How does a small helical protein grip a surface where greasy side chains sit among carboxylates? That is the problem posed by this helical site on a DUF4375 domain-containing protein from Eubacteriales. A binder has to cover a tyrosine, a phenylalanine and a methionine while accommodating their polar, often acidic neighbors. Every complex described here is a computed model, and every effect on binding is calculated from such models rather than measured.

Target sequence: MEIIRREKMNFIEEALNNCHNGEDFVAAMTDIYNHFEIREILDDYHDWIRNIITIIDYDTDLQMEGLDFKSYDSQIKALKNIGLFEEAEALSLLNENSSDKDIERCYQKLALNNNYDEFWNRVYLYAERNLKGL

Starting minibinder, 65 residues: ESKLERKLEFALRRTKTVEDFLRFLAFFVDDPDEEEIELIKEFIKGYGDVDVDEAIEELRRLLAQ

The binder meets the site with helix 1, helix 2 and the loop between them. Each mutant is built on and compared with the template, meaning the best design so far.

The first mutant combines R6W and F24Y. Binder Arg6, in helix 1, hydrogen bonds to the backbone of target Met64, while Phe24, in helix 2, nestles among target Tyr33, Phe36, Thr60 and Met64. The pair is predicted to bind far worse. No reliable bound arrangement emerges, and this mutant alone cannot separate the two effects.

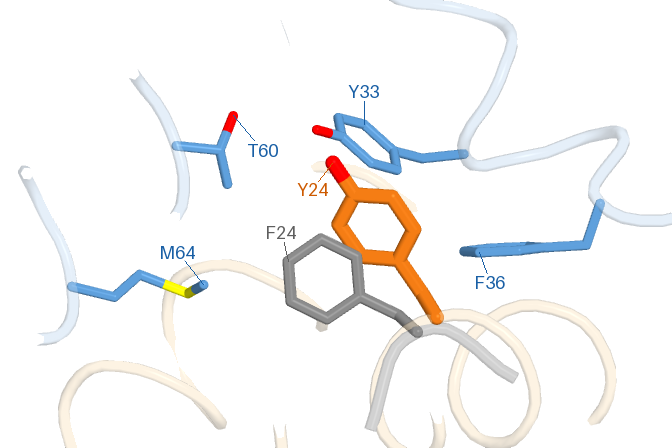
F24Y overlaid on the template pose, with the old side chain gray, the new one orange, and target Tyr33, Phe36, Thr60 and Met64 blue. Dashes in these pictures mark polar contacts in a single prediction; a bond that most other predictions lack is treated as absent in the text.

F24Y by itself adds just a hydroxyl to the ring in that same cluster. Predicted affinity falls steeply, again without a trustworthy complex, so this mutation needs no help from R6W to do harm. The hydroxyl probably lacks either room or a hydrogen bond partner.

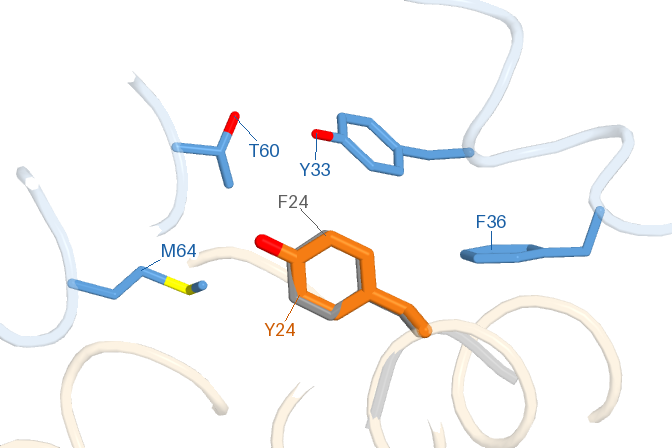
F24Y on the template pose, among target Tyr33, Phe36, Thr60 and Met64.

R23P replaces a helix 2 arginine that leans on target Phe36. The calculation strongly disfavors it and cannot place the binder with confidence. Proline has no backbone NH to donate, and here it likely distorts the helix right beside binder Phe24.

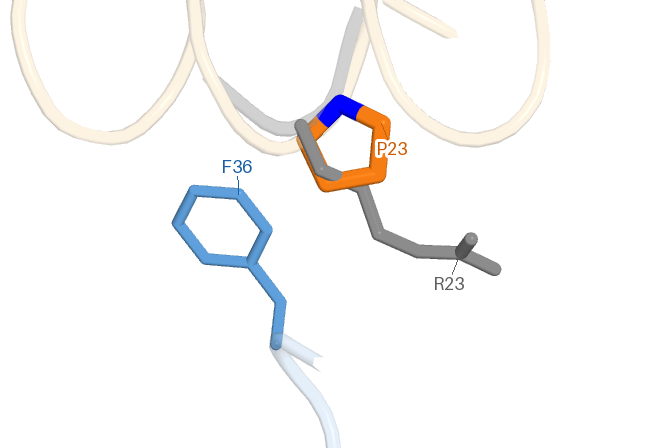
R23P on the template pose, beside target Phe36.

D20P puts proline earlier in that helix, where the aspartate touches target Asn34. This mutant is predicted to bind better and becomes the template. Pro20 keeps the Asn34 contact, although binder Phe27 slips away from target Asp57. Proline often suits the start of a helix, where its NH is not needed, so it may stiffen the exit from the loop. Shedding a negative charge could also help.

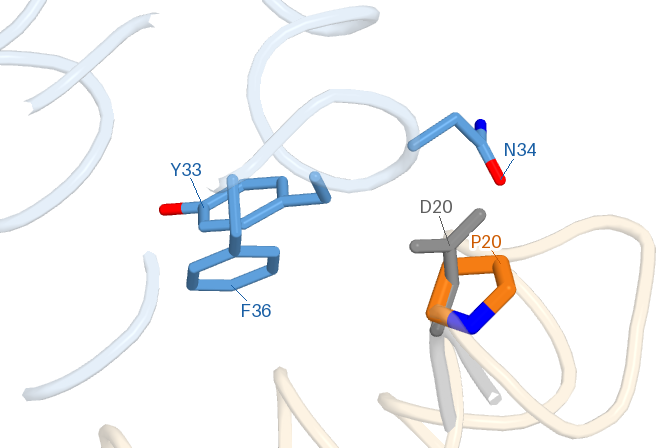
D20P with target Tyr33, Asn34 and Phe36.

In helix 1, R6P removes an arginine that now rests against target Met64. Predicted affinity is much lower, and the docking becomes uncertain. Position 6 lies beyond the first turn, where proline would be expected to break the helical hydrogen bonding.

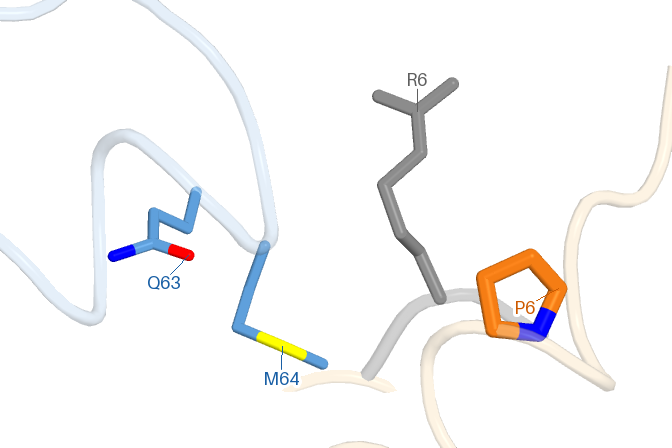
R6P near target Gln63 and Met64.

K3Y changes a helix 1 lysine that lies along target Glu65 and hydrogen bonds to its backbone. The mutation is predicted to be severely deleterious, leaving no convincing binding mode. A flexible cation plausibly suits this acidic edge better than a bulky neutral ring.

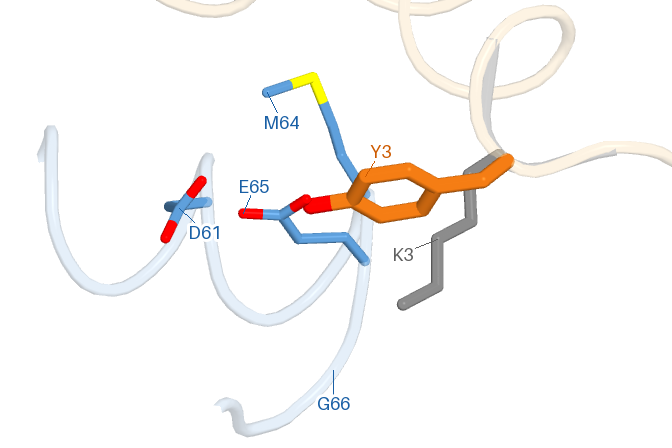
K3Y on the template pose, with target Asp61, Met64, Glu65 and Gly66.

F27R swaps out a helix 2 ring that contacts target Phe36 and Arg39. Predicted affinity is essentially unchanged, so the template keeps phenylalanine. The arginine forms salt bridges with target Asp57 and Asp61 but sits close to the positive Arg39. Contacts shift elsewhere too, and binder Arg14 loses a hydrogen bond to target Thr60. Repulsion and lost ring packing may cancel what the salt bridges offer.

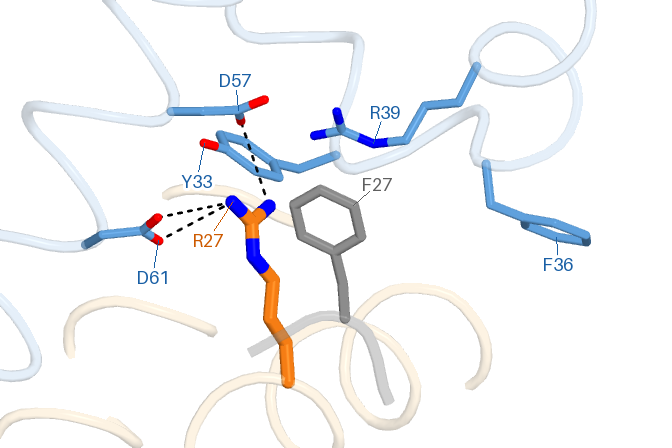
F27R among target Tyr33, Phe36, Arg39, Asp57 and Asp61.

Next door, F28M alters a ring that spans target Tyr33, Thr60, Asp61 and Met64. It is predicted to bind much worse, and no dependable complex is found. Methionine is still hydrophobic, which suggests that this spot needs the broad, rigid face of a ring.

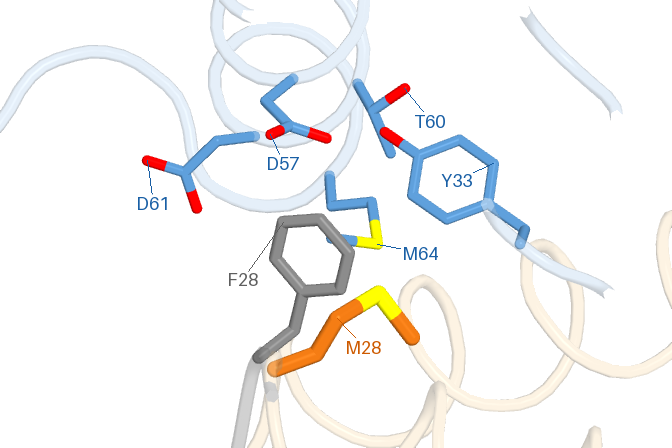
F28M on the template pose, with target Tyr33, Asp57, Thr60, Asp61 and Met64.

R23E reverses the charge of the binder residue leaning on target Phe36. Predicted affinity rises, and Glu23 joins Pro20 in the template. The glutamate still touches Phe36, so the contacts do not explain the gain. Both arginine and glutamate can offer methylene groups to a ring and, unlike proline, both sit comfortably within a helix.

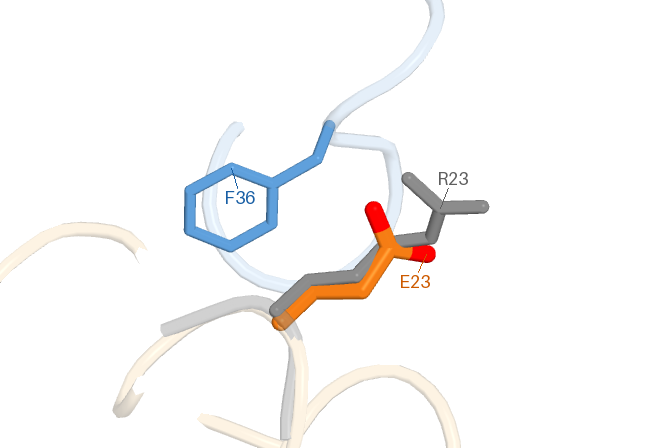
R23E beside target Phe36.

F24D puts a carboxylate in place of the ring lodged among target Tyr33, Phe36, Thr60 and Met64. It is heavily disfavored by the calculation, with no credible docking. The likely cost is twofold: an unfilled space and a charge in largely nonpolar surroundings.

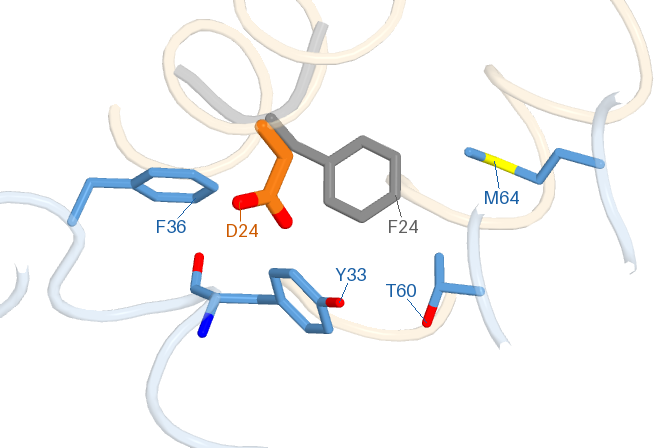
F24D on the template pose, among target Tyr33, Phe36, Thr60 and Met64.

F24I with F27L makes both positions aliphatic. Phe24 occupies its usual cluster, and Phe27 in this template reaches target Phe36, Arg39 and Asp57. Predicted affinity drops sharply, and the binder has no well-defined placement. Greasiness alone seems insufficient, though the loss cannot be apportioned from this pair.

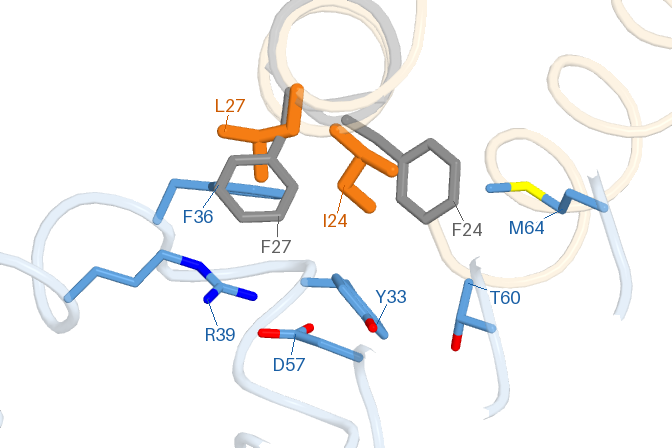
F24I and F27L on the template pose, with target Tyr33, Phe36, Arg39, Asp57, Thr60 and Met64.

R6T shortens the helix 1 side chain resting on target Met64. It is predicted to be neutral and is not carried forward. Thr6 only grazes Met64, while binder Lys16 gains a salt bridge to target Asp31. Either the arginine contributes little or the new ion pair compensates.

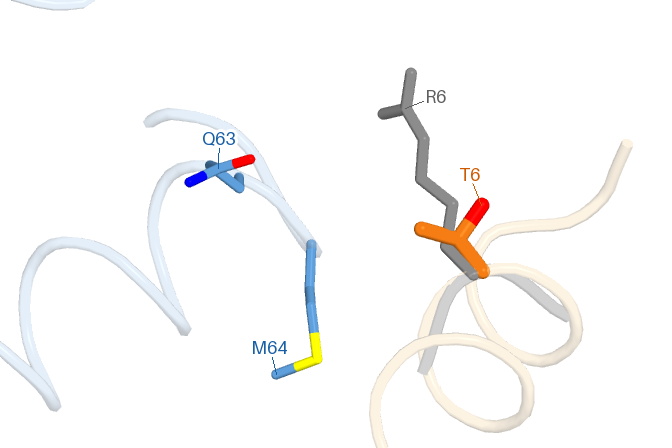
R6T near target Gln63 and Met64.

In the loop, T15S trims a methyl group from the threonine that sits against target Tyr33. The mutant is predicted to bind far worse and yields no reliable complex. That small branch may supply packing against the ring, hold the loop in shape, or both.

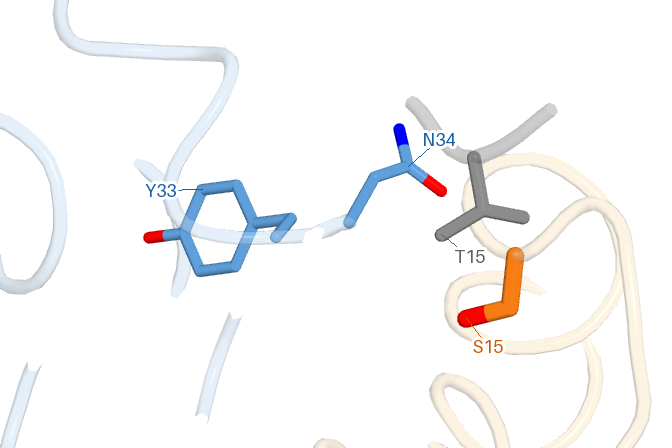
T15S with target Tyr33 and Asn34.

R6Y and F27W together introduce large aromatics where Arg6 meets target Met64 and Phe27 meets target Phe36, Arg39 and Asp57. Predicted affinity is far lower. Tyr6 merely brushes Gln63 and Met64, and Trp27 keeps Phe36 and Arg39 but not Asp57. Despite some gains elsewhere, binder Lys3 and Lys7 stop packing against target Glu65, and Phe28 leaves target Tyr33. The new rings may shift the whole binder, but neither is tested alone.

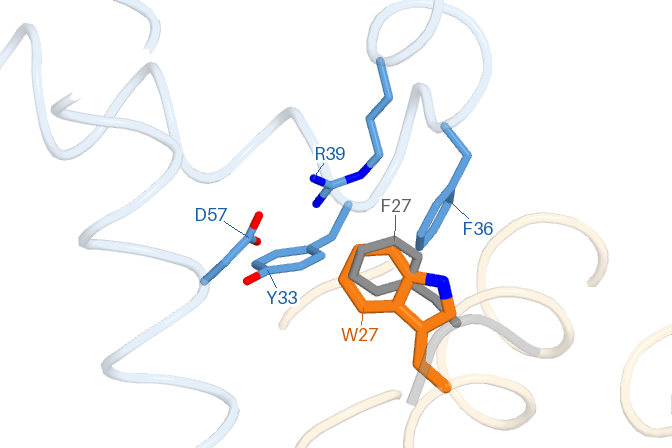
F27W among target Tyr33, Phe36, Arg39 and Asp57.

R6D places an acid where the arginine contacts target Met64. Predicted affinity falls. Asp6 makes no lasting contact and binder Lys3 loses its packing on target Glu65, although Lys7 picks up a hydrogen bond to the Met64 backbone. Since threonine is tolerated, shortness is an unlikely cause. Aspartate's poor helix propensity or its charge near an acidic surface fits better.

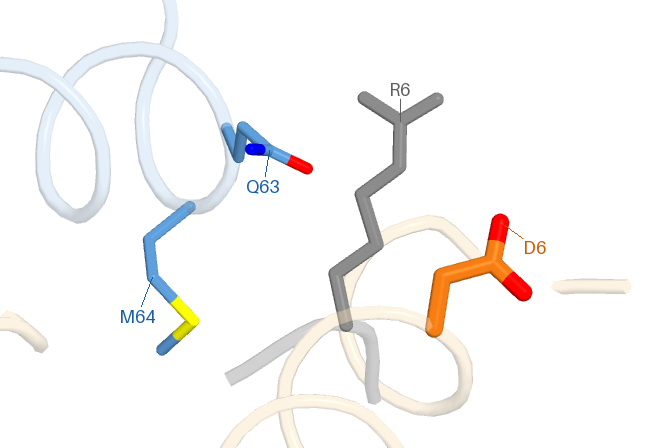
R6D near target Gln63 and Met64.

F27R returns, now paired with F43Y. Binder Phe27 touches target Phe36, Arg39 and Asp57, while Phe43, in helix 3, has no consistent contact with the target. The combination is predicted to be strongly deleterious. Arg27 again bridges to Asp57 and Asp61 beside Arg39, and Tyr43 stays off the interface. Binder Thr15 loses target Tyr33, and Lys3 and Lys7 lose their packing on Glu65. F27R was neutral before Glu23 entered the template, so the difference could involve that background, Tyr43, or both.

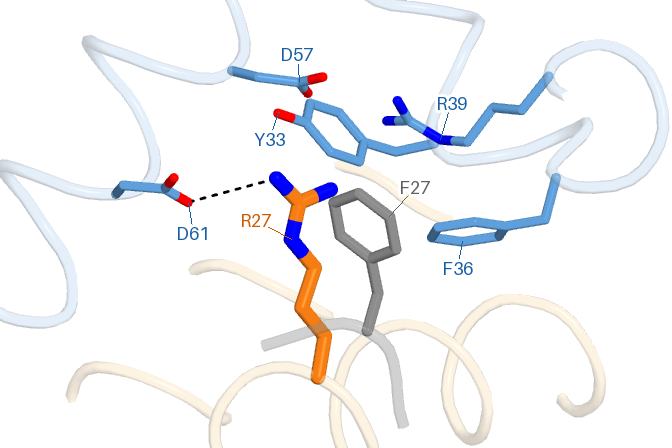
F27R with target Tyr33, Phe36, Arg39, Asp57 and Asp61.

Another mutant pairs F43Y with R13E in helix 1. Neither original residue steadily touches the target. The calculation favors this pair, and both mutations enter the template. The new residues also stay clear of the target, and binder Lys3 loses its packing on Glu65, so the contacts offer no explanation. An effect on the binder's own fold or charge distribution is possible, and neither mutation can be credited individually.

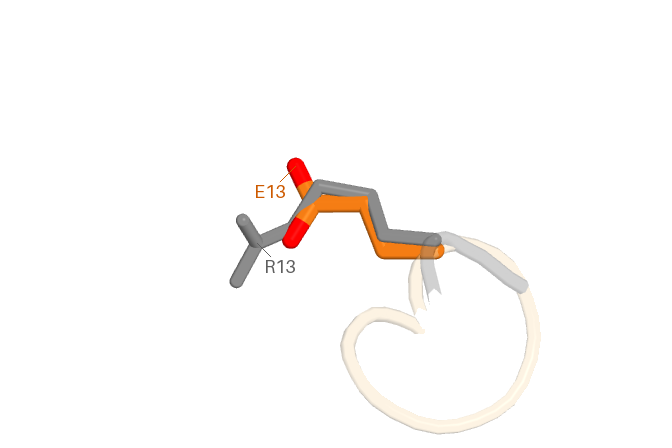
R13E, with no target residue near enough to be drawn.

F27L alone replaces the ring lying across target Phe36, Arg39 and Asp57. It is predicted to bind worse. Leucine reaches only Phe36 and, among other shifts, binder Phe24 loses its own contact with that residue. The ring at 27 probably both extends toward Arg39 and helps seat its neighbor.

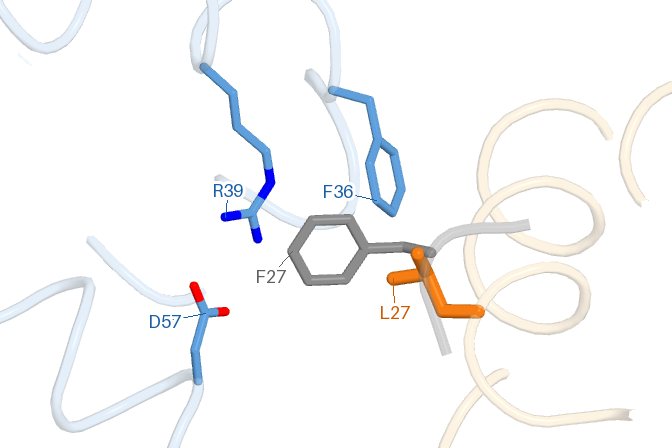
F27L with target Phe36, Arg39 and Asp57.

E23M and F27M change two binder residues that share target Phe36. Glu23 also sits near the like-charged target Glu37, and Phe27 extends to Arg39 and Asp57. Predicted affinity is lower, so the template stands. Each methionine touches only Phe36, and the salt bridge from binder Lys7 to Glu65 and the hydrogen bond from Arg14 to Thr60 disappear. Any relief of charge repulsion is apparently outweighed. The pattern resembles F27L, though the two mutations are not separated.

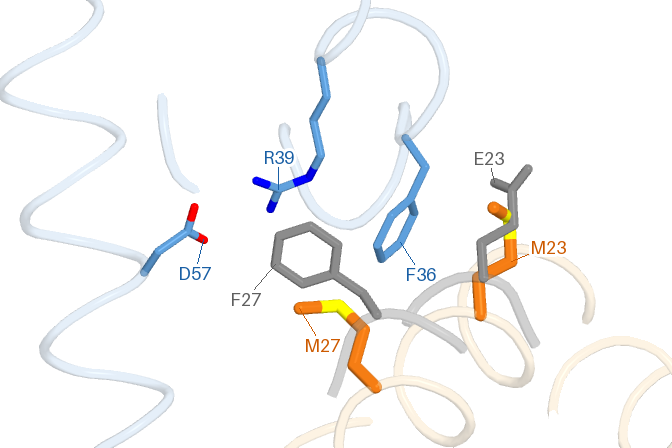
E23M and F27M with target Phe36, Arg39 and Asp57.

The best design overall carries R13E, D20P, R23E and F43Y. It has a confidently modelled interface and is predicted to bind far better than the starting sequence.

Best design: ESKLERKLEFALERTKTVEPFLEFLAFFVDDPDEEEIELIKEYIKGYGDVDVDEAIEELRRLLAQ

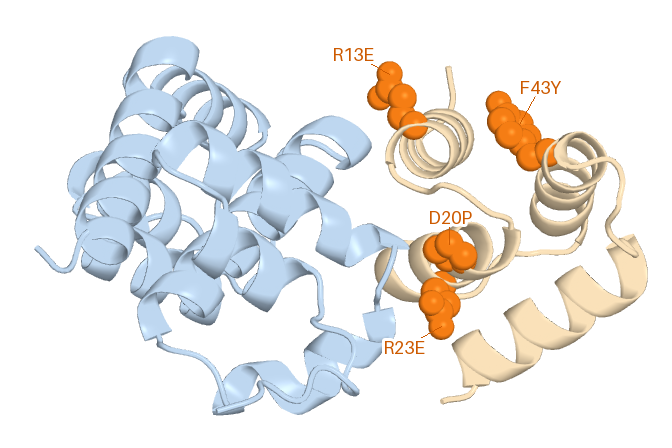
The whole final complex, with the target pale blue, the binder pale orange, and side chains that differ from the start as orange spheres.

For this target, the predictions favor a binder with an aromatic center. Phe24 and Phe28 cover target Tyr33, Thr60 and Met64, Phe24 and Phe27 engage Phe36, and Phe10, which is never varied, lies against Gln63 and Met64. Nothing tried beats phenylalanine at 24, 27 or 28, and arginine at 27 breaks even at best. Around that center, the favored binder has threonine at 15 against target Tyr33, proline at 20 to begin helix 2, and glutamate at 23. Its polar links run from Lys7 to target Glu65, from Arg14 to Thr60, and from the backbone at 14 and 16 to Asn34. Position 6 accepts arginine or threonine, position 3 prefers lysine to tyrosine, and Glu13 with Tyr43 is favored as a pair away from the interface.

The calculations argue against a hydroxyl or carboxylate at 24, aliphatic substitutes for the helix 2 rings, serine at 15, aspartate at 6, and proline within a helix at 6 or 23. They also suggest that extra salt bridges are no substitute for keeping the rings seated.